# Nanobody mutations against a Nocardiopsis ArsR family regulator

Target, a DNA-binding transcriptional regulator of the ArsR family from Nocardiopsis: MVFMLTSEQRLSAIQRLGRALADPTRCRLLLALLDGPGHPAKLADQLGLTRQNVSNHLACLRECGLVNGRQQGRQVSYELVDASLAHALEDLLGVVWGVAQEHVPPGETTPVAAG

Starting nanobody, numbered sequentially along the chain: QVQLVESGGGSVQAGGSLRLSCAASGNLSDIKAMGWFRQAPGKEREGVAALRWASGSAYYADSVKGRFTVSLDNAKNTVYLQMNSLKPEDTALYYCAAMELFFDLYFGRDSPNIYWGQGTQVTVSA

Predicted starting complex, target first:
Amino acid sequence: MVFMLTSEQRLSAIQRLGRALADPTRCRLLLALLDGPGHPAKLADQLGLTRQNVSNHLACLRECGLVNGRQQGRQVSYELVDASLAHALEDLLGVVWGVAQEHVPPGETTPVAAG
Amino acid sequence: QVQLVESGGGSVQAGGSLRLSCAASGNLSDIKAMGWFRQAPGKEREGVAALRWASGSAYYADSVKGRFTVSLDNAKNTVYLQMNSLKPEDTALYYCAAMELFFDLYFGRDSPNIYWGQGTQVTVSA
Repeated sequence: MVFMLTSEQRLSAIQRLGRALADPTRCRLLLALLDGPGHPAKLADQLGLTRQNVSNHLACLRECGLVNGRQQGRQVSYELVDASLAHALEDLLGVVWGVAQEHVPPGETTPVAAG
Repeated sequence: QVQLVESGGGSVQAGGSLRLSCAASGNLSDIKAMGWFRQAPGKEREGVAALRWASGSAYYADSVKGRFTVSLDNAKNTVYLQMNSLKPEDTALYYCAAMELFFDLYFGRDSPNIYWGQGTQVTVSA
């Protein structure tokens, strides 16, 4: 018999995802992995971060159950835990894009664009 | 190294149409998405539309949904932007972009992971 997560375990998983997305570095790492598996060195270069910082955050994301790491030659390759998480993150980007364009807080409109 | 060549810009009256083209060449192995950004005078460069390279899925800013269509010719590595029902607010310098990180469509107007064309001007008169 295969056991599914309990309701409590599912709620905890959603909360872990929310906490990861609230962290700027972890958020960017999750989004970068939308493009497929990534290596810490390349991710660090792409995101303007140190390899140690990226590795520490990826370890935390792995511990939270959001990414998997696997040895690939001389490097560890990280990827999103499954396709459902990837689809969810893509859908979230679509929501955020719409929200950011439609909801400018009162008093923050600026006729002259910041460059 | 990626090179992008845009074409198709010009002047048109409101309600008109234009079609932009962007041919990509060079090493595209790390490119995950191609699309279009625009920059109006005095405004920040913003994402307009893009396609994910592998899936062909299209993504649009709300301001252009229903009016603009992005498409890809895989054989020519060329991305097109069909712009219909143009408005004066669409006046901008339009840049073709090739992105190593898909999320840069949404956040990364200054990202080092984007290859840029030189831009093509679109001017829409009232």

All structures and changes in binding are computed predictions, and none was checked by experiment.

1. The binder with p.Asp30Asn is predicted to be a far weaker hit than the starting design. Asp30, in CDR1, forms a salt bridge with target Lys42, and the mutant cannot be placed reliably on the target. Asparagine has nearly the same shape but is neutral, so the negative charge probably matters.

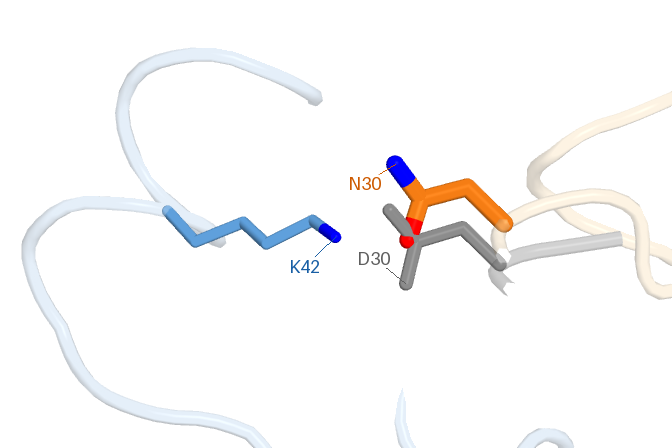
Mutation p.Asp30Asn beside target Lys42, with the old side chain gray, the new one orange and target residues blue. In every panel, a dashed line is a polar contact in that particular model; the description keeps to bonds found in a majority of the models.

2. Predicted affinity following p.Tyr59His/p.Leu105Ile/p.Tyr106Phe turns out higher, and this mutant becomes the running best. In CDR2, His59 keeps the tyrosine's hydrogen bond to target Glu90 and also rests against that residue. Binder Arg52 and Phe102 gain contact with Glu90 too, and Ser57 hydrogen-bonds to it. In CDR3, Ile105 still meets target Trp97, and Phe106 still covers target Leu93 and Trp97. This mutant alone cannot show which mutation helps.

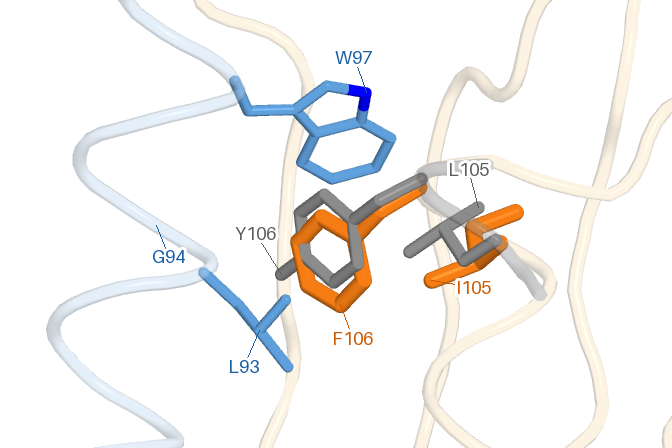
Mutations p.Tyr106Phe and p.Leu105Ile near target Leu93, Gly94 and Trp97.

3. Carrying p.Arg52Trp, the binder forms a modelled interaction much weaker than that of the running best. Arg52, in CDR2, hydrogen-bonds to the backbone of target Leu34 and forms a salt bridge with target Glu90. The mutant has no dependable pose, plausibly because a bulky, neutral ring cannot bridge these polar partners.

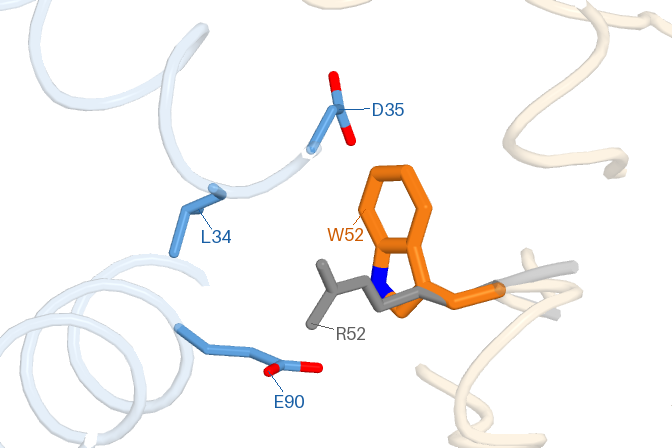
Mutation p.Arg52Trp, overlaid on the earlier pose, with target Leu34, Asp35 and Glu90.

4. For the p.Asp30Trp/p.Leu101Tyr/p.Asn113His variant, the computed strength of binding shrinks sharply. The binder adopts a different pose, and the salt bridge from position 30 to target Lys42 disappears. In CDR3, Leu101 lies against target Ala32 and Gln46, whereas Tyr101 meets target His87, Glu90 and Asp91, hydrogen-bonding to the last. His113 gives up the asparagine's hold on Gln46 and only grazes His87. The new contacts apparently do not repay those lost.

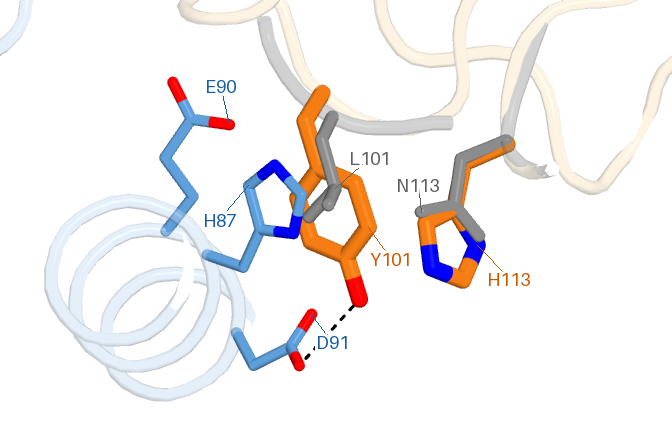
Mutations p.Leu101Tyr and p.Asn113His near target His87, Glu90 and Asp91, with the old binder overlaid on the new pose.

5. Should p.His59Tyr be made, recognition of the target is expected to deteriorate. The restored tyrosine still hydrogen-bonds to target Glu90 but leans on target Trp97, and the pose shifts. Binder Arg52 gains a salt bridge to target Asp35, while Ser57 and Phe102 lose contacts with Glu90. This reversion shows that His59 contributes in the models, perhaps because its smaller ring fits better beside Glu90.

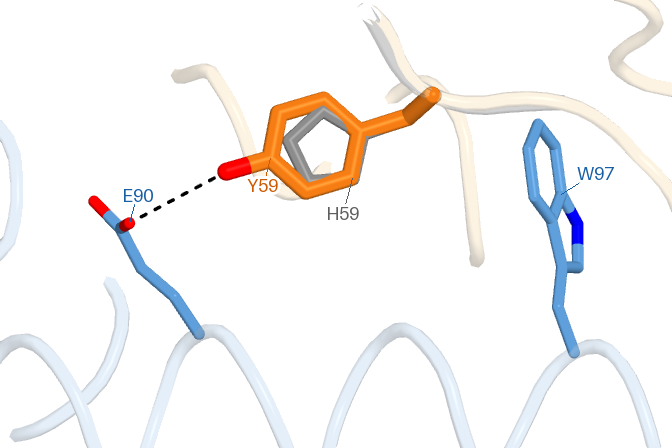
Mutation p.His59Tyr near target Glu90 and Trp97, with the old binder overlaid on the new pose.

6. The binder with p.Arg52His/p.Leu101Asn/p.Phe106Leu is predicted to be a much weaker hit than the running best. No reliable complex emerges. Histidine lacks arginine's reach toward target Leu34 and Glu90, asparagine brings polarity beside target Ala32, and leucine offers no ring to target Trp97. Any of these could be responsible.

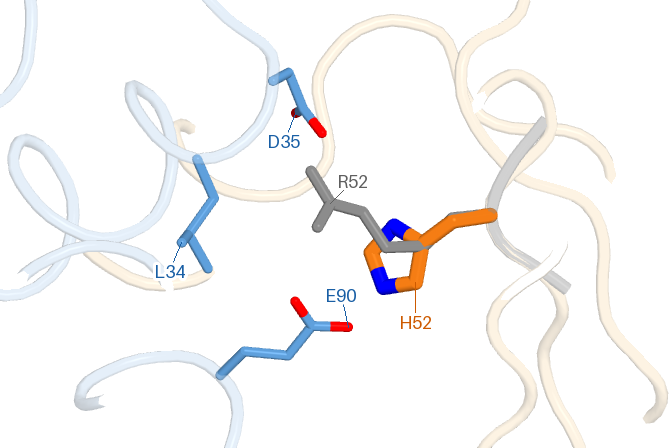
Mutation p.Arg52His, overlaid on the earlier pose, with target Leu34, Asp35 and Glu90.

7. Predicted affinity following p.Phe106Tyr turns out about unchanged, and the running best keeps Phe106. Either ring lies against target Leu93 and Trp97, so the hydroxyl seems dispensable. Binder Ser57 and His59 lose their hydrogen bonds to target Glu90 at no evident cost, a warning against reading too much into individual modelled bonds.

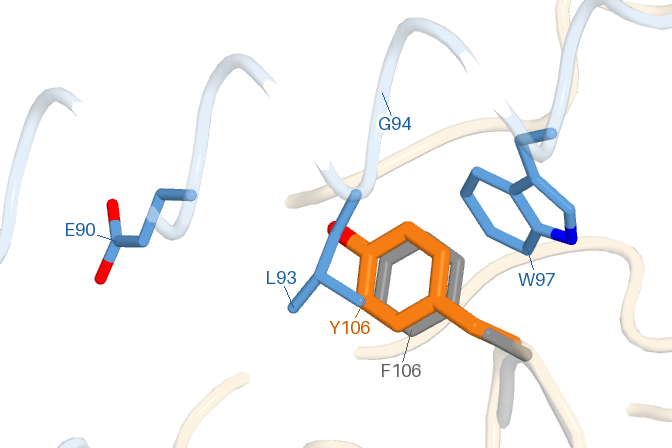
Mutation p.Phe106Tyr with target Glu90, Leu93, Gly94 and Trp97.

8. Carrying p.Asn113Gln, the binder forms a computed interaction far weaker than that of the running best. Asn113 hydrogen-bonds to the backbone of target Gln46. Glutamine still touches that residue but loses the bond, suggesting that one extra methylene carries the amide out of position.

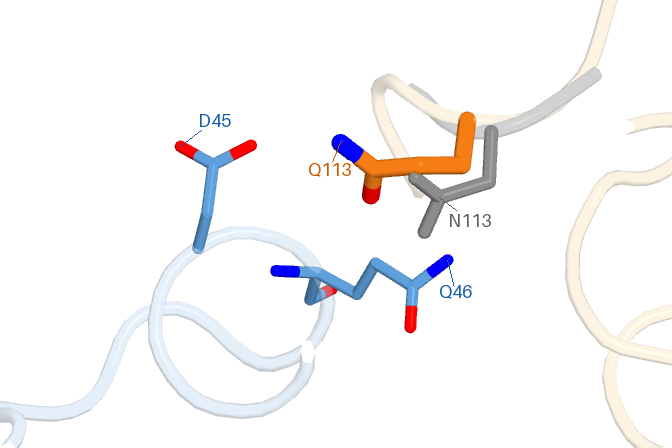
Mutation p.Asn113Gln beside target Asp45 and Gln46.

9. For the p.Lys32Arg/p.Leu101Met/p.Arg109Pro variant, the predicted strength of binding drops steeply. In the running best, Lys32 of CDR1 rests against target Asp35, Leu101 meets target Ala32 and Gln46, and Arg109 of CDR3 only brushes target Pro111. The mutant's placement is uncertain. Two substitutions are conservative and proline could reshape the loop, but their effects cannot be separated.

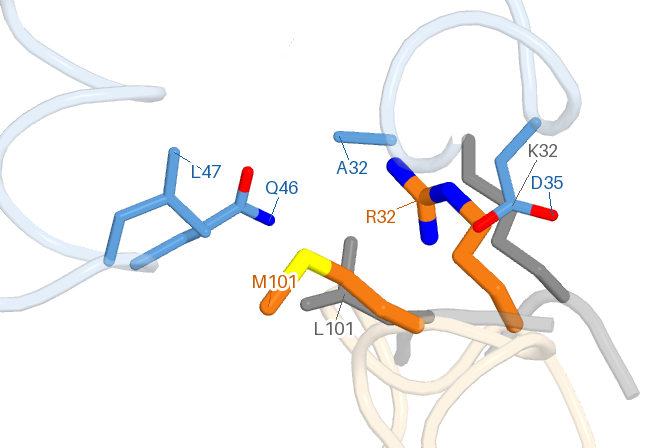
Mutations p.Leu101Met and p.Lys32Arg near target Ala32, Asp35, Gln46 and Leu47.

10. Should p.Phe103Pro be made, recognition of the target is expected to deteriorate severely. Phe103, in CDR3, covers Leu31 and Ala32 on a target helix, and the mutant finds no convincing pose. Proline removes the aromatic surface and constrains the backbone, and either could explain the loss.

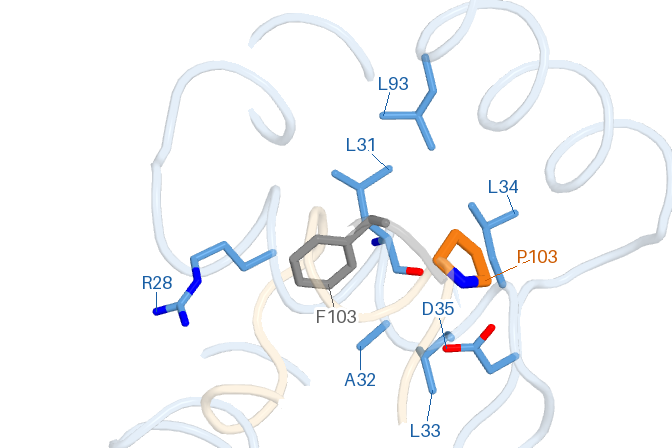
Mutation p.Phe103Pro, overlaid on the earlier pose, near target Arg28, Leu31 and Ala32.

11. The binder with p.Lys32Ser/p.Arg52Lys/p.Phe103Tyr is predicted to be a far weaker hit than the running best. Its pose is unresolved. Serine withdraws a positive charge from beside target Asp35, and tyrosine adds a hydroxyl near nonpolar target Leu31 and Ala32. Lysine keeps the charge at position 52 but lacks the broad guanidinium group that can link target Leu34 and Glu90. No single cause can be assigned.

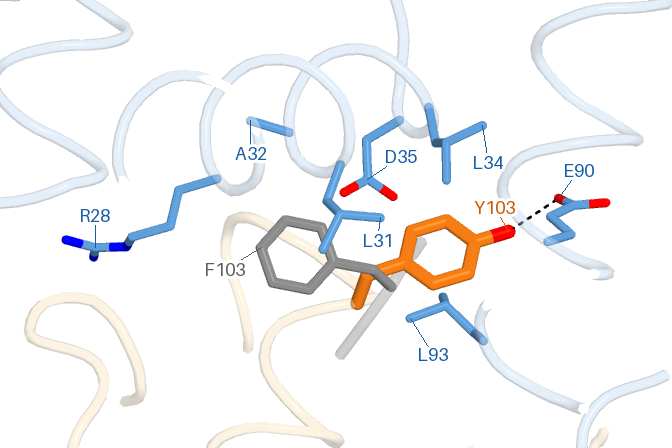
Mutation p.Phe103Tyr near target Leu31, Ala32, Leu34 and Leu93.

12. Computed affinity following p.Phe103Pro/p.Phe106Gly/p.Arg109Met turns out much lower, with no trustworthy pose. Pro103 is already damaging alone, and Gly106 also strips away the ring that covers target Leu93 and Trp97. Little can be learned here about the peripheral position 109.

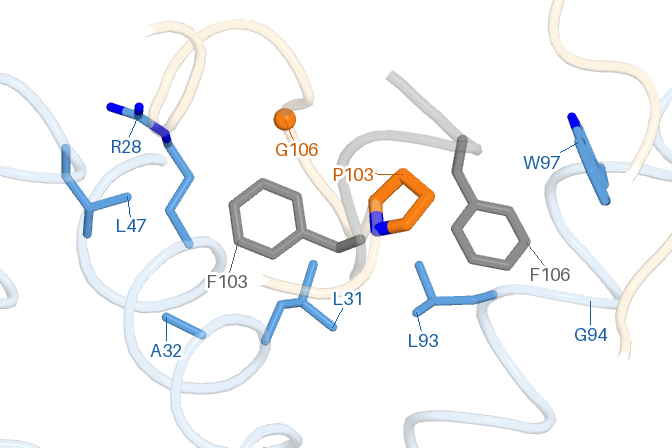
Mutations p.Phe103Pro and p.Phe106Gly, overlaid on the earlier pose, near target Leu31, Ala32, Leu93 and Trp97.

13. Carrying p.Leu101Val, the binder forms a predicted interaction far weaker than that of the running best. No pose can be assigned with confidence. Valine is hydrophobic too, but shorter and branched nearer the backbone, so the site at target Ala32 and Gln46 seems to need leucine's particular shape.

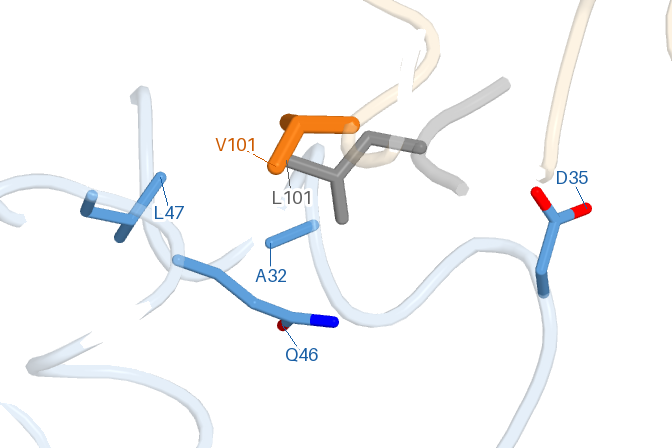
Mutation p.Leu101Val near target Ala32, Asp35, Gln46 and Leu47.

14. For the p.Ile105Leu/p.Phe107Tyr/p.Asn113Gln variant, the modelled strength of binding shrinks greatly, and the complex is poorly defined. Leucine keeps position 105 aliphatic, while tyrosine adds polarity where CDR3's Phe107 meets target Leu93 and Val96. Gln113 is harmful by itself and could account for the result, so the other two cannot be judged.

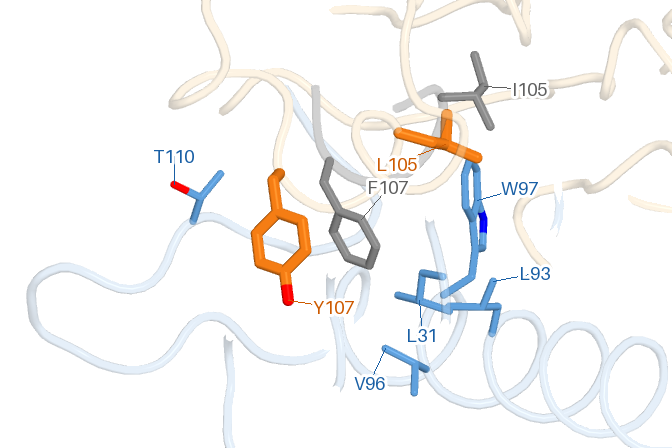
Mutations p.Phe107Tyr and p.Ile105Leu near target Leu31, Leu93, Val96 and Trp97.

15. Should p.Asn113His be made, recognition of the target is expected to deteriorate sharply. The mutant has no credible placement. Like glutamine, histidine can hydrogen-bond but is larger than asparagine, which suggests that the backbone of target Gln46 calls for a precise geometry.

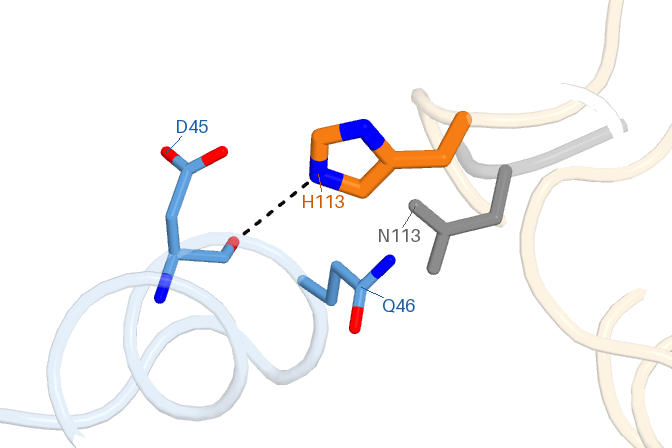
Mutation p.Asn113His beside target Asp45 and Gln46.

16. The binder with p.Ile105Leu is predicted to be a stronger hit than the running best, and replaces it. Both isomers lie against target Trp97. Elsewhere, binder Ser57 loses its hydrogen bond to target Glu90 and Phe102 loses contact with target Leu93, so the contacts do not explain the gain. Leucine's branching may simply suit the loop or the tryptophan better.

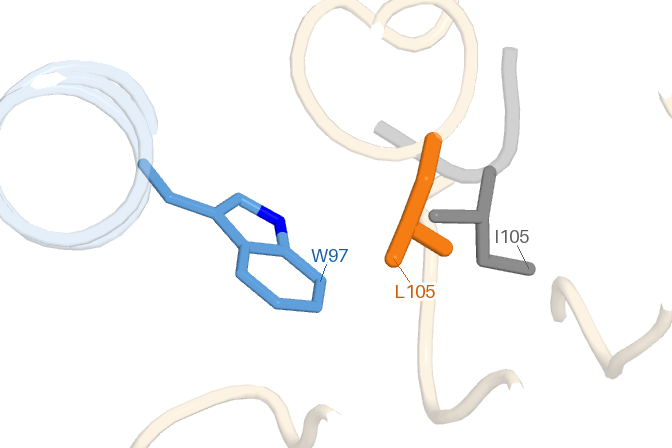
Mutation p.Ile105Leu beside target Trp97.

17. Predicted affinity following p.Glu100Tyr/p.Phe102Tyr/p.Leu105Val turns out far lower. Among these CDR3 residues, Tyr100 only skims target Asp35 and Gln46, as glutamate does. Tyr102 keeps the backbone hydrogen bond to Asp35 and adds contact with target Leu34 and Glu90, and Val105 still meets target Trp97. Binder Phe103 reaches target Arg28, while Asn113 sits less closely against Gln46. These modest changes do not account for so large a drop.

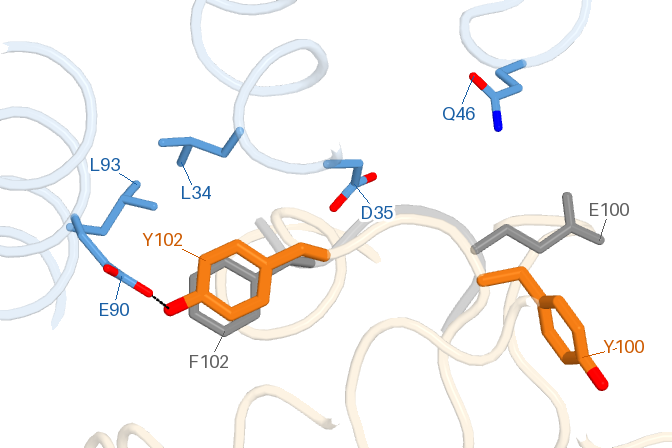
Mutations p.Phe102Tyr and p.Glu100Tyr near target Leu34, Asp35, Gln46 and Glu90.

18. Carrying p.Phe102Asn, the binder forms a computed interaction much weaker than that of the running best. Phe102 hydrogen-bonds to target Asp35 through its backbone, which asparagine could also do, yet the mutant has no reliable pose. The ring may therefore support the loop's shape or its fit against the target.

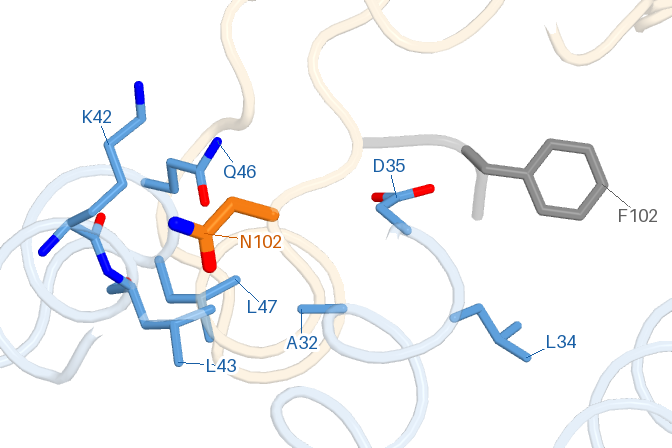
Mutation p.Phe102Asn, overlaid on the earlier pose, near target Ala32, Leu34 and Asp35.

The best design overall is mutant 16, which differs from the start by p.Tyr59His/p.Tyr106Phe. It is predicted to bind far better than the starting nanobody, with moderate confidence in the modelled interface.

Final sequence: QVQLVESGGGSVQAGGSLRLSCAASGNLSDIKAMGWFRQAPGKEREGVAALRWASGSAHYADSVKGRFTVSLDNAKNTVYLQMNSLKPEDTALYYCAAMELFFDLFFGRDSPNIYWGQGTQVTVSA

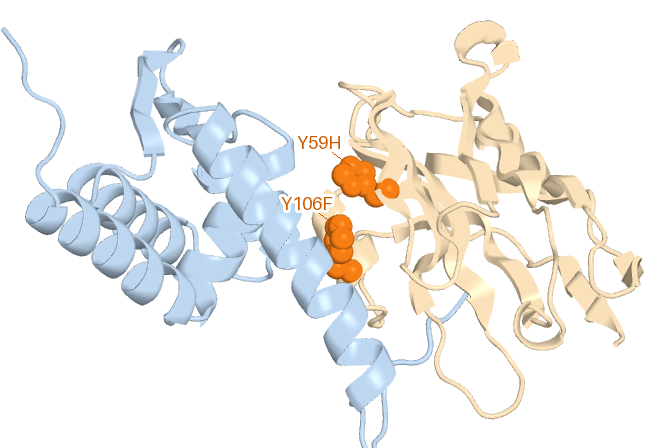
The final complex, with the target pale blue, the binder pale orange and the side chains that differ from the start as orange spheres.

Against this target, the predictions favor a hydrophobic CDR3 laid across the target's helices. Binder Leu101 and Phe103 cover the patch around target Ala32, while Leu105, Phe106 and Phe107 cover the one formed by target Leu93 and Trp97. Leucine is preferred to valine at 101 and to isoleucine at 105. Position 102 does best with phenylalanine, and 106 accepts phenylalanine or tyrosine.

Around that core, the models favor well-matched polar side chains: acidic Asp30 for target Lys42, Arg52 for target Glu90 and the Leu34 backbone, histidine over tyrosine at 59 beside Glu90, and compact Asn113 for the target's Gln46 backbone. They argue against removing the charge at 30 or 52, enlarging 113, or giving up the rings at 102 and 103. Even a conservative substitution can carry a large predicted cost at this interface.